# A minibinder against FhuC, one substitution at a time

The starting design is a 64-residue minibinder that lays a strand and two helices against FhuC, the ATP-binding protein of iron(3+)-hydroxamate import in Pseudomonadota.

Target sequence: MPQDTGANAVLSVYESVLLARMQGRSLKVQDEDLAEVDRALRELGISELGERDIGDLSGGQRQLVGAAQALVQDPEILLLDEPTSALDLHRQIQLLSILRRLARERHMLILAALHDLGQALRFTDEAIMLENGQLIACGPTGEVVTPELLRRVYRVETRIEACSRGQPQLIVEAAT

Starting binder sequence: MRKRFDFDSERYEDLDPRDAIVALAAAFARRTGHETEVVVLVAGGPEVLERLADEIRERLRRLS

The predicted pose of the binder on its target:
């Protein structure tokens, strides 16, 4: 999304998420629609932004609003393009944890394009990897995000080691 | 007119749910414009994939 689109400058966060909720639904706003907007904002930890103009938000705040706009439609399949790219580390981990929990609680599928491969190893079940538009690996994330494939596709030397809790940790050692 | 699905298949309804979700992830990754992508799946067991198979195939058609 362009950072300087003026079309969003006149809407509050609350109004923009409500607008997303109402797409394809009744023209009359009902109490349950308002409740779902409130829930989406709470789930993403951005209820305090509700009255802010969407044009005044940081890039990270806009990413979270975009996630709320998608969630408020109550989707069964959610497609997210780099949903953490503008967030600080704390918020990245929170969002990925929230998405993992929601997918399980609501029995939904979430597909996300992620650049942070260490986070992919920690928070996701399965992955695909493309090189130049071609599918080169798919399966459990630990079978896709491997030192061999990272050397081939990303030109980096890595190690993957389990921490004391058995969680995989991606260690980047050098560029090749 | 050319479909974006790399299998050169016109029969998305023939894919089992597992192959359909992999194809959807690949089509999604190509739409994002990056030369190299990792698309991850969060949650969804075999029962969720079976339940959503038709919607997965429909989303795949729209991205193709």
């Amino acid at each position: 999304m362009p950072q300087d689109t003026g079309a969003n400058a006149v809407l509050s966060v609350y109004e923009s998420v409500l607008l997303a909720r109402m797409q394809g639904r009744s023209l009359k706003v009902q109490d349950e629609d308002l409740a779902e907007v409130d829930r989406a904002l709470r789930e993403l930890g951005i209820s305090e932004l509700g009255e802010r103009d969407i044009g005044d938000l940081s890039g990270g705040q806009r990413q979270l609003v975009g996630a709320a706009q998608a969630l408020v439609q109550d989707p069964e399949i959610l497609l997210l393009d780099e949903p953490t790219s503008a967030l600080d580390l704390h918020r990245q981990i929170q969002l990925l944890s929230i998405l993992r929990r929601l997918a399980r609680e609501r029995h939904m599928l979430i597909l996300a394009a992620l650049h942070d491969l260490g986070q992919a190893l920690r928070f996701t079940d399965e992955a695909i990897m493309l090189e130049n538009g071609q599918l080169i690996a798919c399966g459990p994330t630990g079978e896709v995000v491997t030192p061999e494939l990272l050397r081939r596709v990303y030109r980096v030397e890595t190690r993957i080691e389990a921490c004391s809790r058995g969680q995989p940790q991606l260690i980047v050692e050098a560029a090749t | 007119m050319r479909k974006r699905f790399d299998f050169d298949s016109e029969r998305y309804e023939d894919l089992d749910p597992r192959d359909a979700i992999v194809a959807l992830a690949a089509a999604f990754a190509r739409r994002t414009g990056h030369e190299t992508e990792v698309v991850v799946l969060v949650a969804g067991g075999p029962e969720v994939l079976e339940r959503l198979a038709d919607e997965i195939r429909e989303r795949l058609r729209r991205l193709s």

Binder residues E37 to V42 run between two stretches of the target, forming backbone hydrogen bonds with I110 to L114 on one side and D125 to L130 on the other. The binder's first helix covers target L79, L111 and I128, and its second rests against I77 and L109. Salt bridges join binder R18 to target E126 and binder R51 to target E76.

All structures and outcomes here are computed, not measured, with each effect inferred from an assessment of the predicted interface. Every candidate is compared with the parent sequence, the best design up to that point. Substitutions always refer to the binder.

## Candidate 1: A25S and R59Q

Together, A25S and R59Q are computed to be neutral, and neither is kept. In the first helix, serine meets target L111 and I128 just as alanine does. In the second, glutamine gives up the arginine's hydrogen bond to the backbone of target I77 and only grazes I77 and L79. That bond appears dispensable in this pairing.

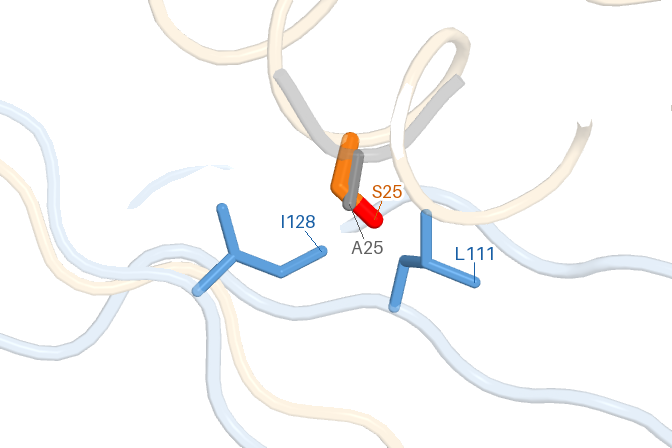
A25S beside target L111 and I128, with the old side chain in gray, the new one in orange and target residues in blue. Dashes in these pictures mark polar contacts in a single prediction; the discussion ignores those that don't recur across predictions.

## Candidate 2: V39S

V39S is expected to make little difference, so the parent sequence stands. This strand position loses its side-chain contact with target I128 but retains backbone hydrogen bonding to it. The main chain, which serine supplies as well as valine, probably matters more here.

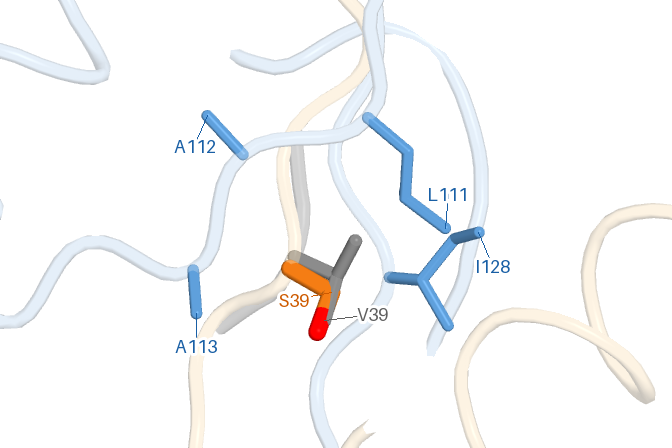
V39S with target L111, A112, A113 and I128.

## Candidate 3: A25E

A25E underperforms in silico by a wide margin and is discarded. The parent's alanine lies against target L111 and I128, whereas the glutamate variant cannot be placed on the target reliably, leaving no new contacts to interpret. Since serine is tolerated in the first candidate, the likely problem is a longer, charged side chain in a tight nonpolar site.

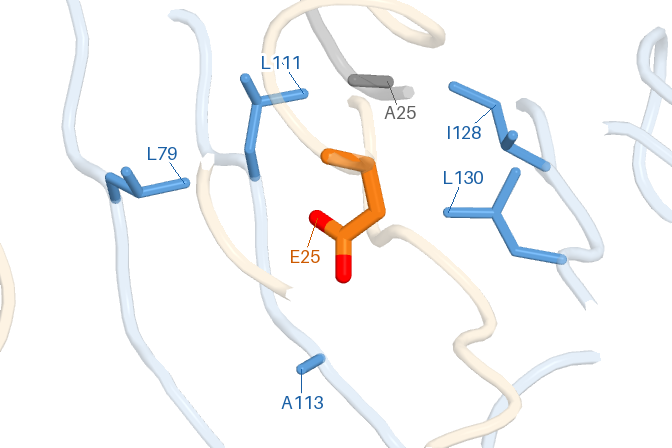
A25E amid target L79, L111, I128 and L130.

## Candidate 4: A43F

A43F is computed to be favorable and enters the parent sequence. At the end of the binder strand, alanine offers only a backbone hydrogen bond to target D125. Phenylalanine instead lies against target L99, R100 and I110 and pairs its backbone with I110. Burying the ring among these aliphatic groups, which include the stem of the arginine, plausibly explains the gain.

The strand also changes register. Binder V38 trades its backbone partner, target L114, for L130 and leaves L117 and M129, while binder E37 comes to rest on target V153 and Y154. Positions along the strand therefore have new surroundings.

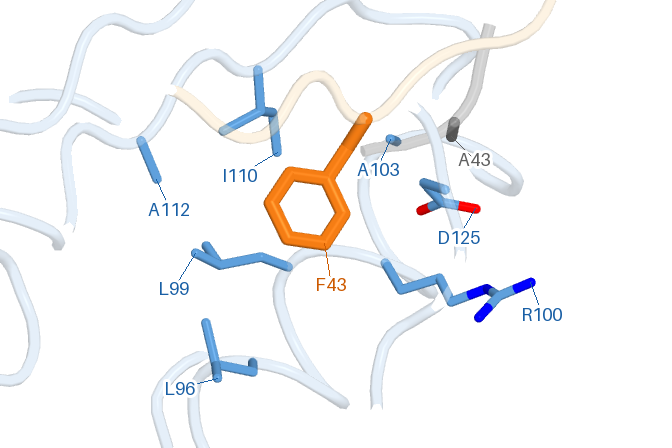
A43F with target L99, R100, I110 and D125.

## Candidate 5: R51Q and I56L

The combination of R51Q and I56L performs on a par with the parent sequence in silico and is set aside. Both lie in the second helix. Glutamine forfeits the salt bridge to target E76 and the hydrogen bond to the H107 backbone, while leucine preserves the isoleucine's contact with target I77 and L109. This suggests that the exposed polar links contribute little, provided the nonpolar contact remains.

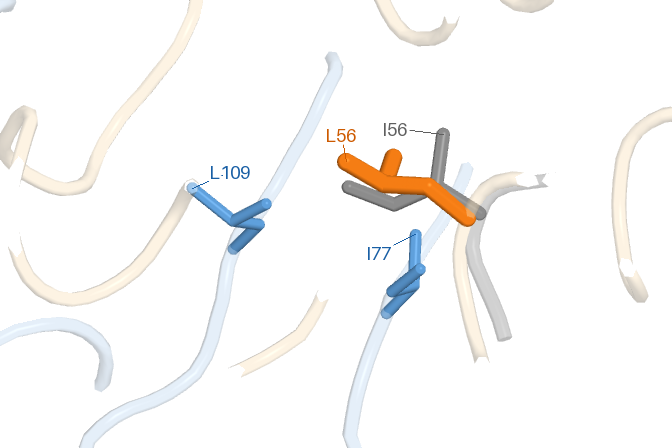
I56L next to target I77 and L109.

## Candidate 6: L52F

L52F is expected to hurt and is not retained. Leucine in the second helix contacts target E76, and the larger ring reaches H107, M108 and L109 as well. Meanwhile, binder R51 loses its hydrogen bond to the H107 backbone, and binder E37 separates from target V153 and Y154. The added bulk may gain local contact at the cost of the binder's overall seating.

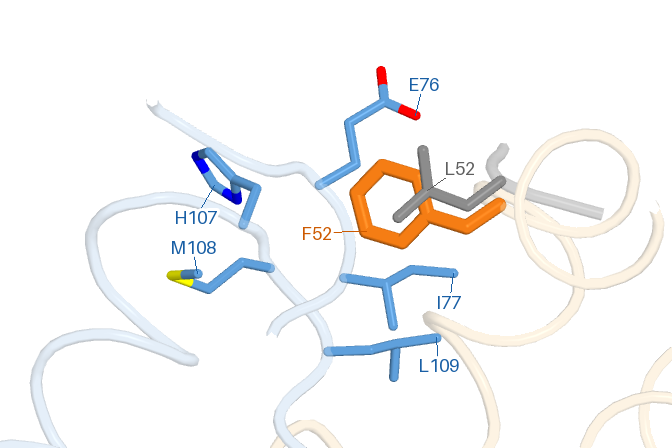
L52F with target E76, H107, M108 and L109.

## Candidate 7: V38E

No appreciable change is computed for V38E, and valine stays. Glutamate gives up side-chain contact with target A113 and L130 and brings its negative charge near target D81. Both would ordinarily be liabilities, but backbone pairing with L130 survives and may be what this strand position chiefly provides.

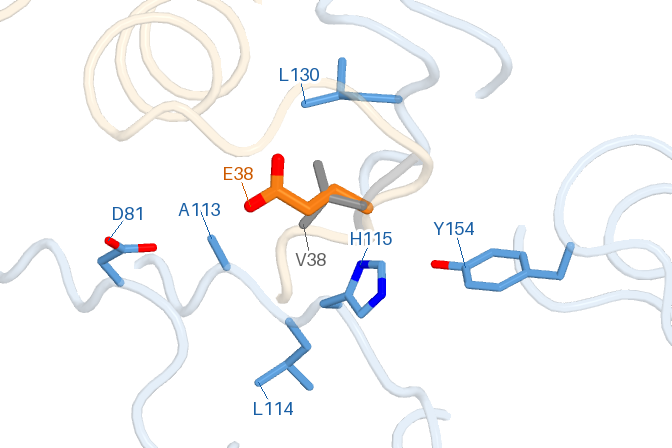
V38E near target D81, A113 and L130.

## Candidate 8: V39S

Made in the parent sequence that carries F43, V39S is again computed to be neutral and is dropped. In the shifted register, valine touches target L117 and M129 and pairs with the L114 backbone. Serine keeps that pairing and exchanges the nonpolar contacts for a hydrogen bond to target Y154, apparently an even trade.

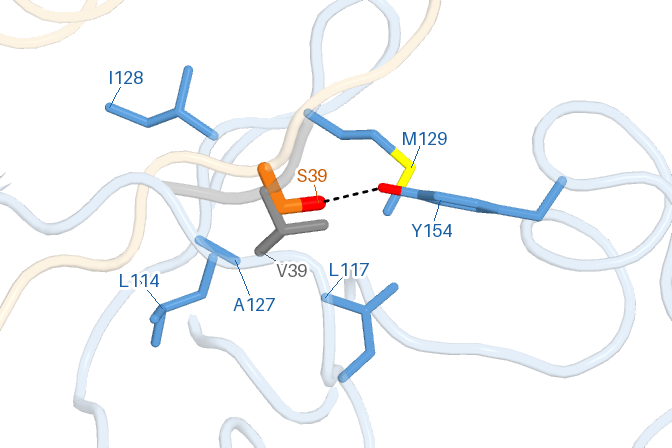
V39S among target L114, L117, M129 and Y154.

## Candidate 9: A26V and I56S

A26V with I56S is computed to be strongly unfavorable, and both are rejected. In the first helix, valine contacts target L135 where alanine contacts L130. In the second, serine scarcely reaches target I77 and L109, which isoleucine covers. Binder I21 and V40 also lose touch with target L111.

Removing a nonpolar anchor at position 56 is a plausible cause, consistent with the tolerance of leucine there. Crowding at position 26 could also contribute, and this candidate cannot separate the two.

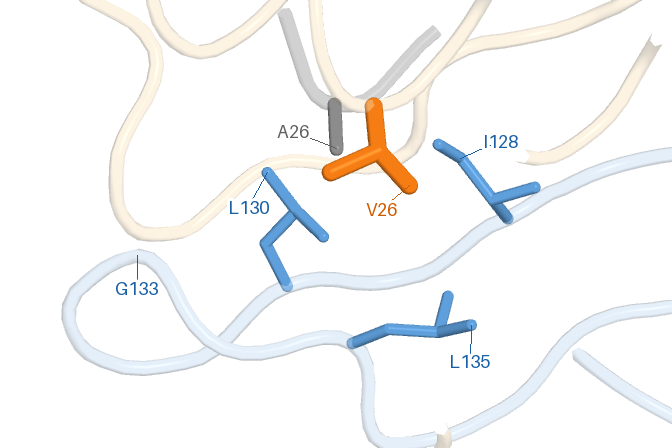
A26V with target I128, L130 and L135.

## Candidate 10: L41F

L41F outperforms the parent sequence in silico and is carried forward alongside F43. In the middle of the strand, leucine contacts target L114 and A120. Phenylalanine keeps these, along with backbone pairing to A112, and extends to L117, T124, A127, T141 and V145. The ring seems to fill a largely nonpolar pocket that leucine only partly occupies. Nearby, binder V39 leaves target L114 and L117, and its backbone forms a hydrogen bond with Y154.

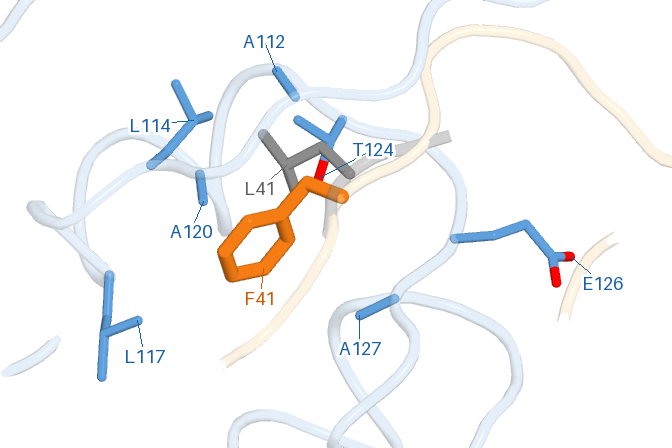
L41F surrounded by target L114, L117, A120, T124 and A127.

## Candidate 11: E55R

E55R is expected neither to help nor to hurt, and is not adopted. The parent's glutamate, in the second helix, sits close to the similarly charged target E76, and arginine turns that encounter into a salt bridge. Water may screen this edge of the interface enough that the sign of the charge matters little.

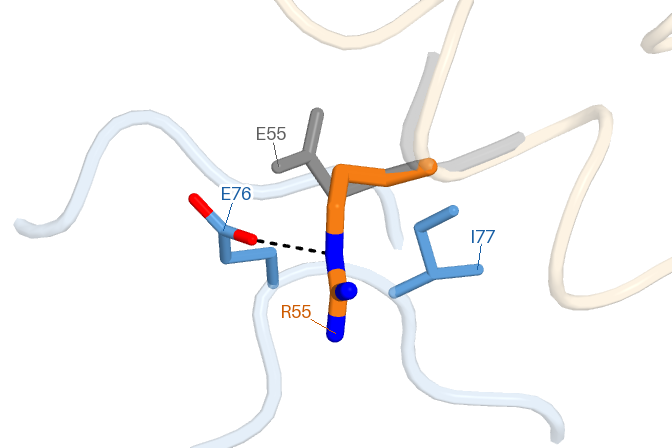
E55R beside target E76 and I77.

## Candidate 12: R4L

With R4L the computed result is essentially unchanged, as is the parent sequence. Arginine in this loop near the binder's N terminus just brushes target Q134, and leucine settles against it. A peripheral contact with a polar side chain probably buries too little nonpolar surface to count.

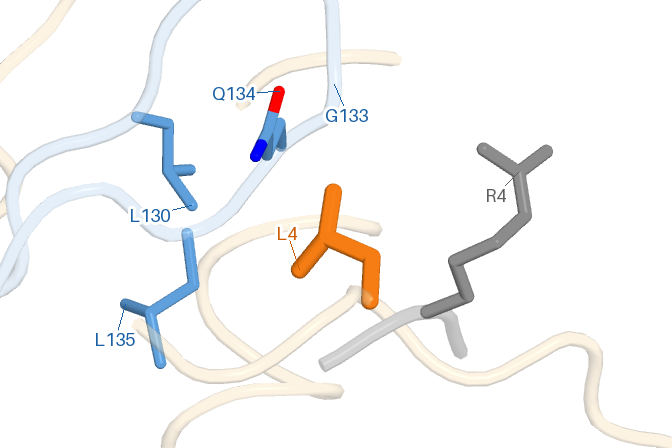
R4L near target Q134 and L135.

## Candidate 13: V39I

V39I matches the parent sequence in silico and is passed over. Like valine, isoleucine contacts target M129 and Y154 and keeps the backbone hydrogen bond to Y154. The extra carbon finds no new partner, and together with the serine variants this points to a permissive position.

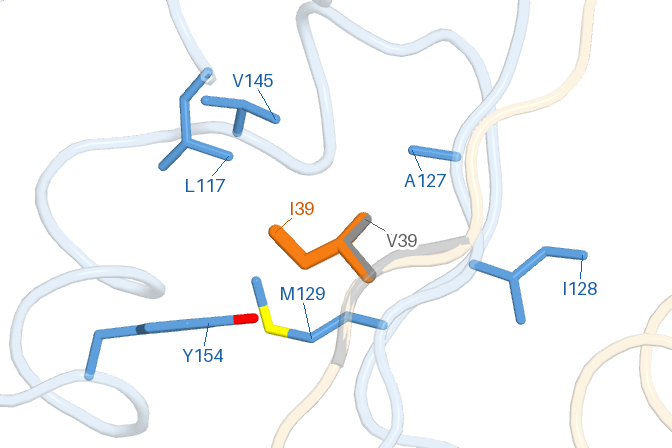
V39I with target L117, M129 and Y154.

## Candidate 14: T36E

The computed effect of T36E is negligible, so threonine remains. In the loop leading into the strand, either residue forms backbone hydrogen bonds with target N132. An interaction made through the main chain is evidently indifferent to this change of side chain.

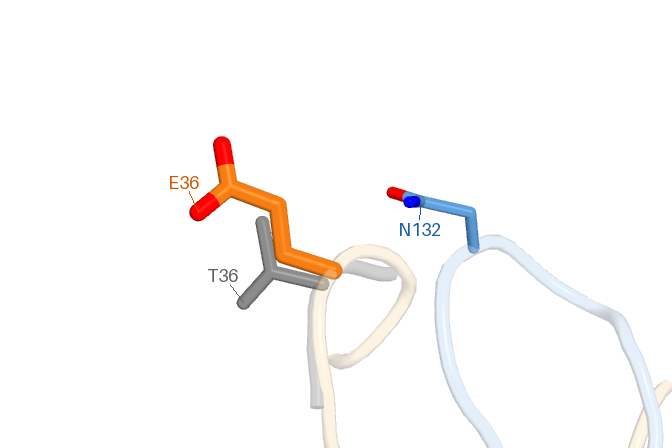
T36E beside target N132.

## Candidate 15: E37R and L49I

Jointly, E37R and L49I are expected to help, and both join the parent sequence. At the start of the strand, arginine keeps the glutamate's contacts with target V153 and Y154 and adds a hydrogen bond to the V153 backbone. Unlike a carboxylate, its guanidinium group can donate to a carbonyl oxygen. In the second helix, isoleucine rests on target L109, which leucine hardly reaches.

Hydrogen bonds from binder V39 to target Y154 and from binder R51 to target H107 are lost. Either substitution, or both, could account for the net gain.

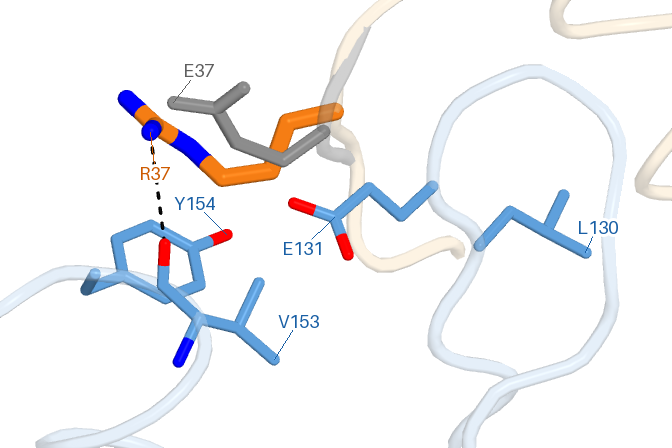
E37R with target V153 and Y154.

## Candidate 16: L24G and R51E

Paired, L24G and R51E underperform in silico and are left out. Glycine removes the leucine's contact with target L111 and may loosen the first helix. Glutamate forms a hydrogen bond with target H107, which the arginine only skims, while binder R37 loses its bond to the V153 backbone. The earlier tolerance of glutamine at position 51 makes L24G the likelier cause, though neither substitution is tested alone.

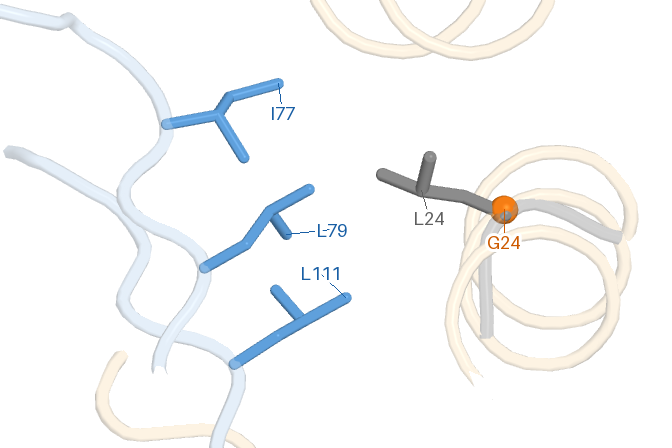
L24G near target I77, L79 and L111.

## The resulting design

The best design carries E37R, L41F, A43F and L49I. It far outperforms the starting design in silico, and its interface is predicted with confidence.

Final binder sequence: MRKRFDFDSERYEDLDPRDAIVALAAAFARRTGHETRVVVFVFGGPEVIERLADEIRERLRRLS

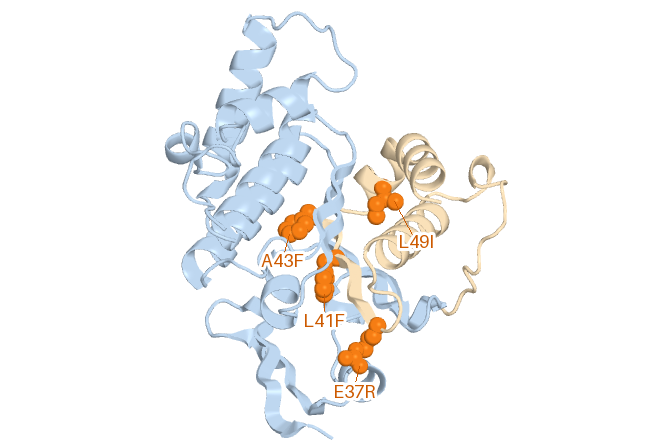
The whole final complex, with the target in pale blue, the binder in pale orange and side chains that differ from the start as orange spheres.

## What FhuC wants from a binder

The predictions favor a strand that pairs with the target's backbone and carries aromatic anchors at positions 41 and 43. Binder F41 fills the pocket around target L114, L117, A120 and A127, and F43 lies against L99, R100, I110 and F123. These are the two substitutions whose benefit is seen in isolation. Arginine at 37, bonding to the target V153 backbone, and isoleucine at 49, touching target L109, are favored as a pair.

On the helices, the predictions favor a small residue at 25, and alanine at 26 remains the safer choice. The paired substitutions also argue for keeping aliphatic side chains at 24, against target L111, and at 56, against target I77 and L109. Positions 4, 36, 38, 39 and 55 accept the alternatives tried without gain, and the salt bridges to target E76 appear to add little.

The changes to avoid are glutamate at 25, phenylalanine at 52, and the combinations A26V with I56S and L24G with R51E. Larger nonpolar side chains are expected to improve binding where the target has a pocket to receive them, while the helical faces seem to prefer a close fit with modest bulk.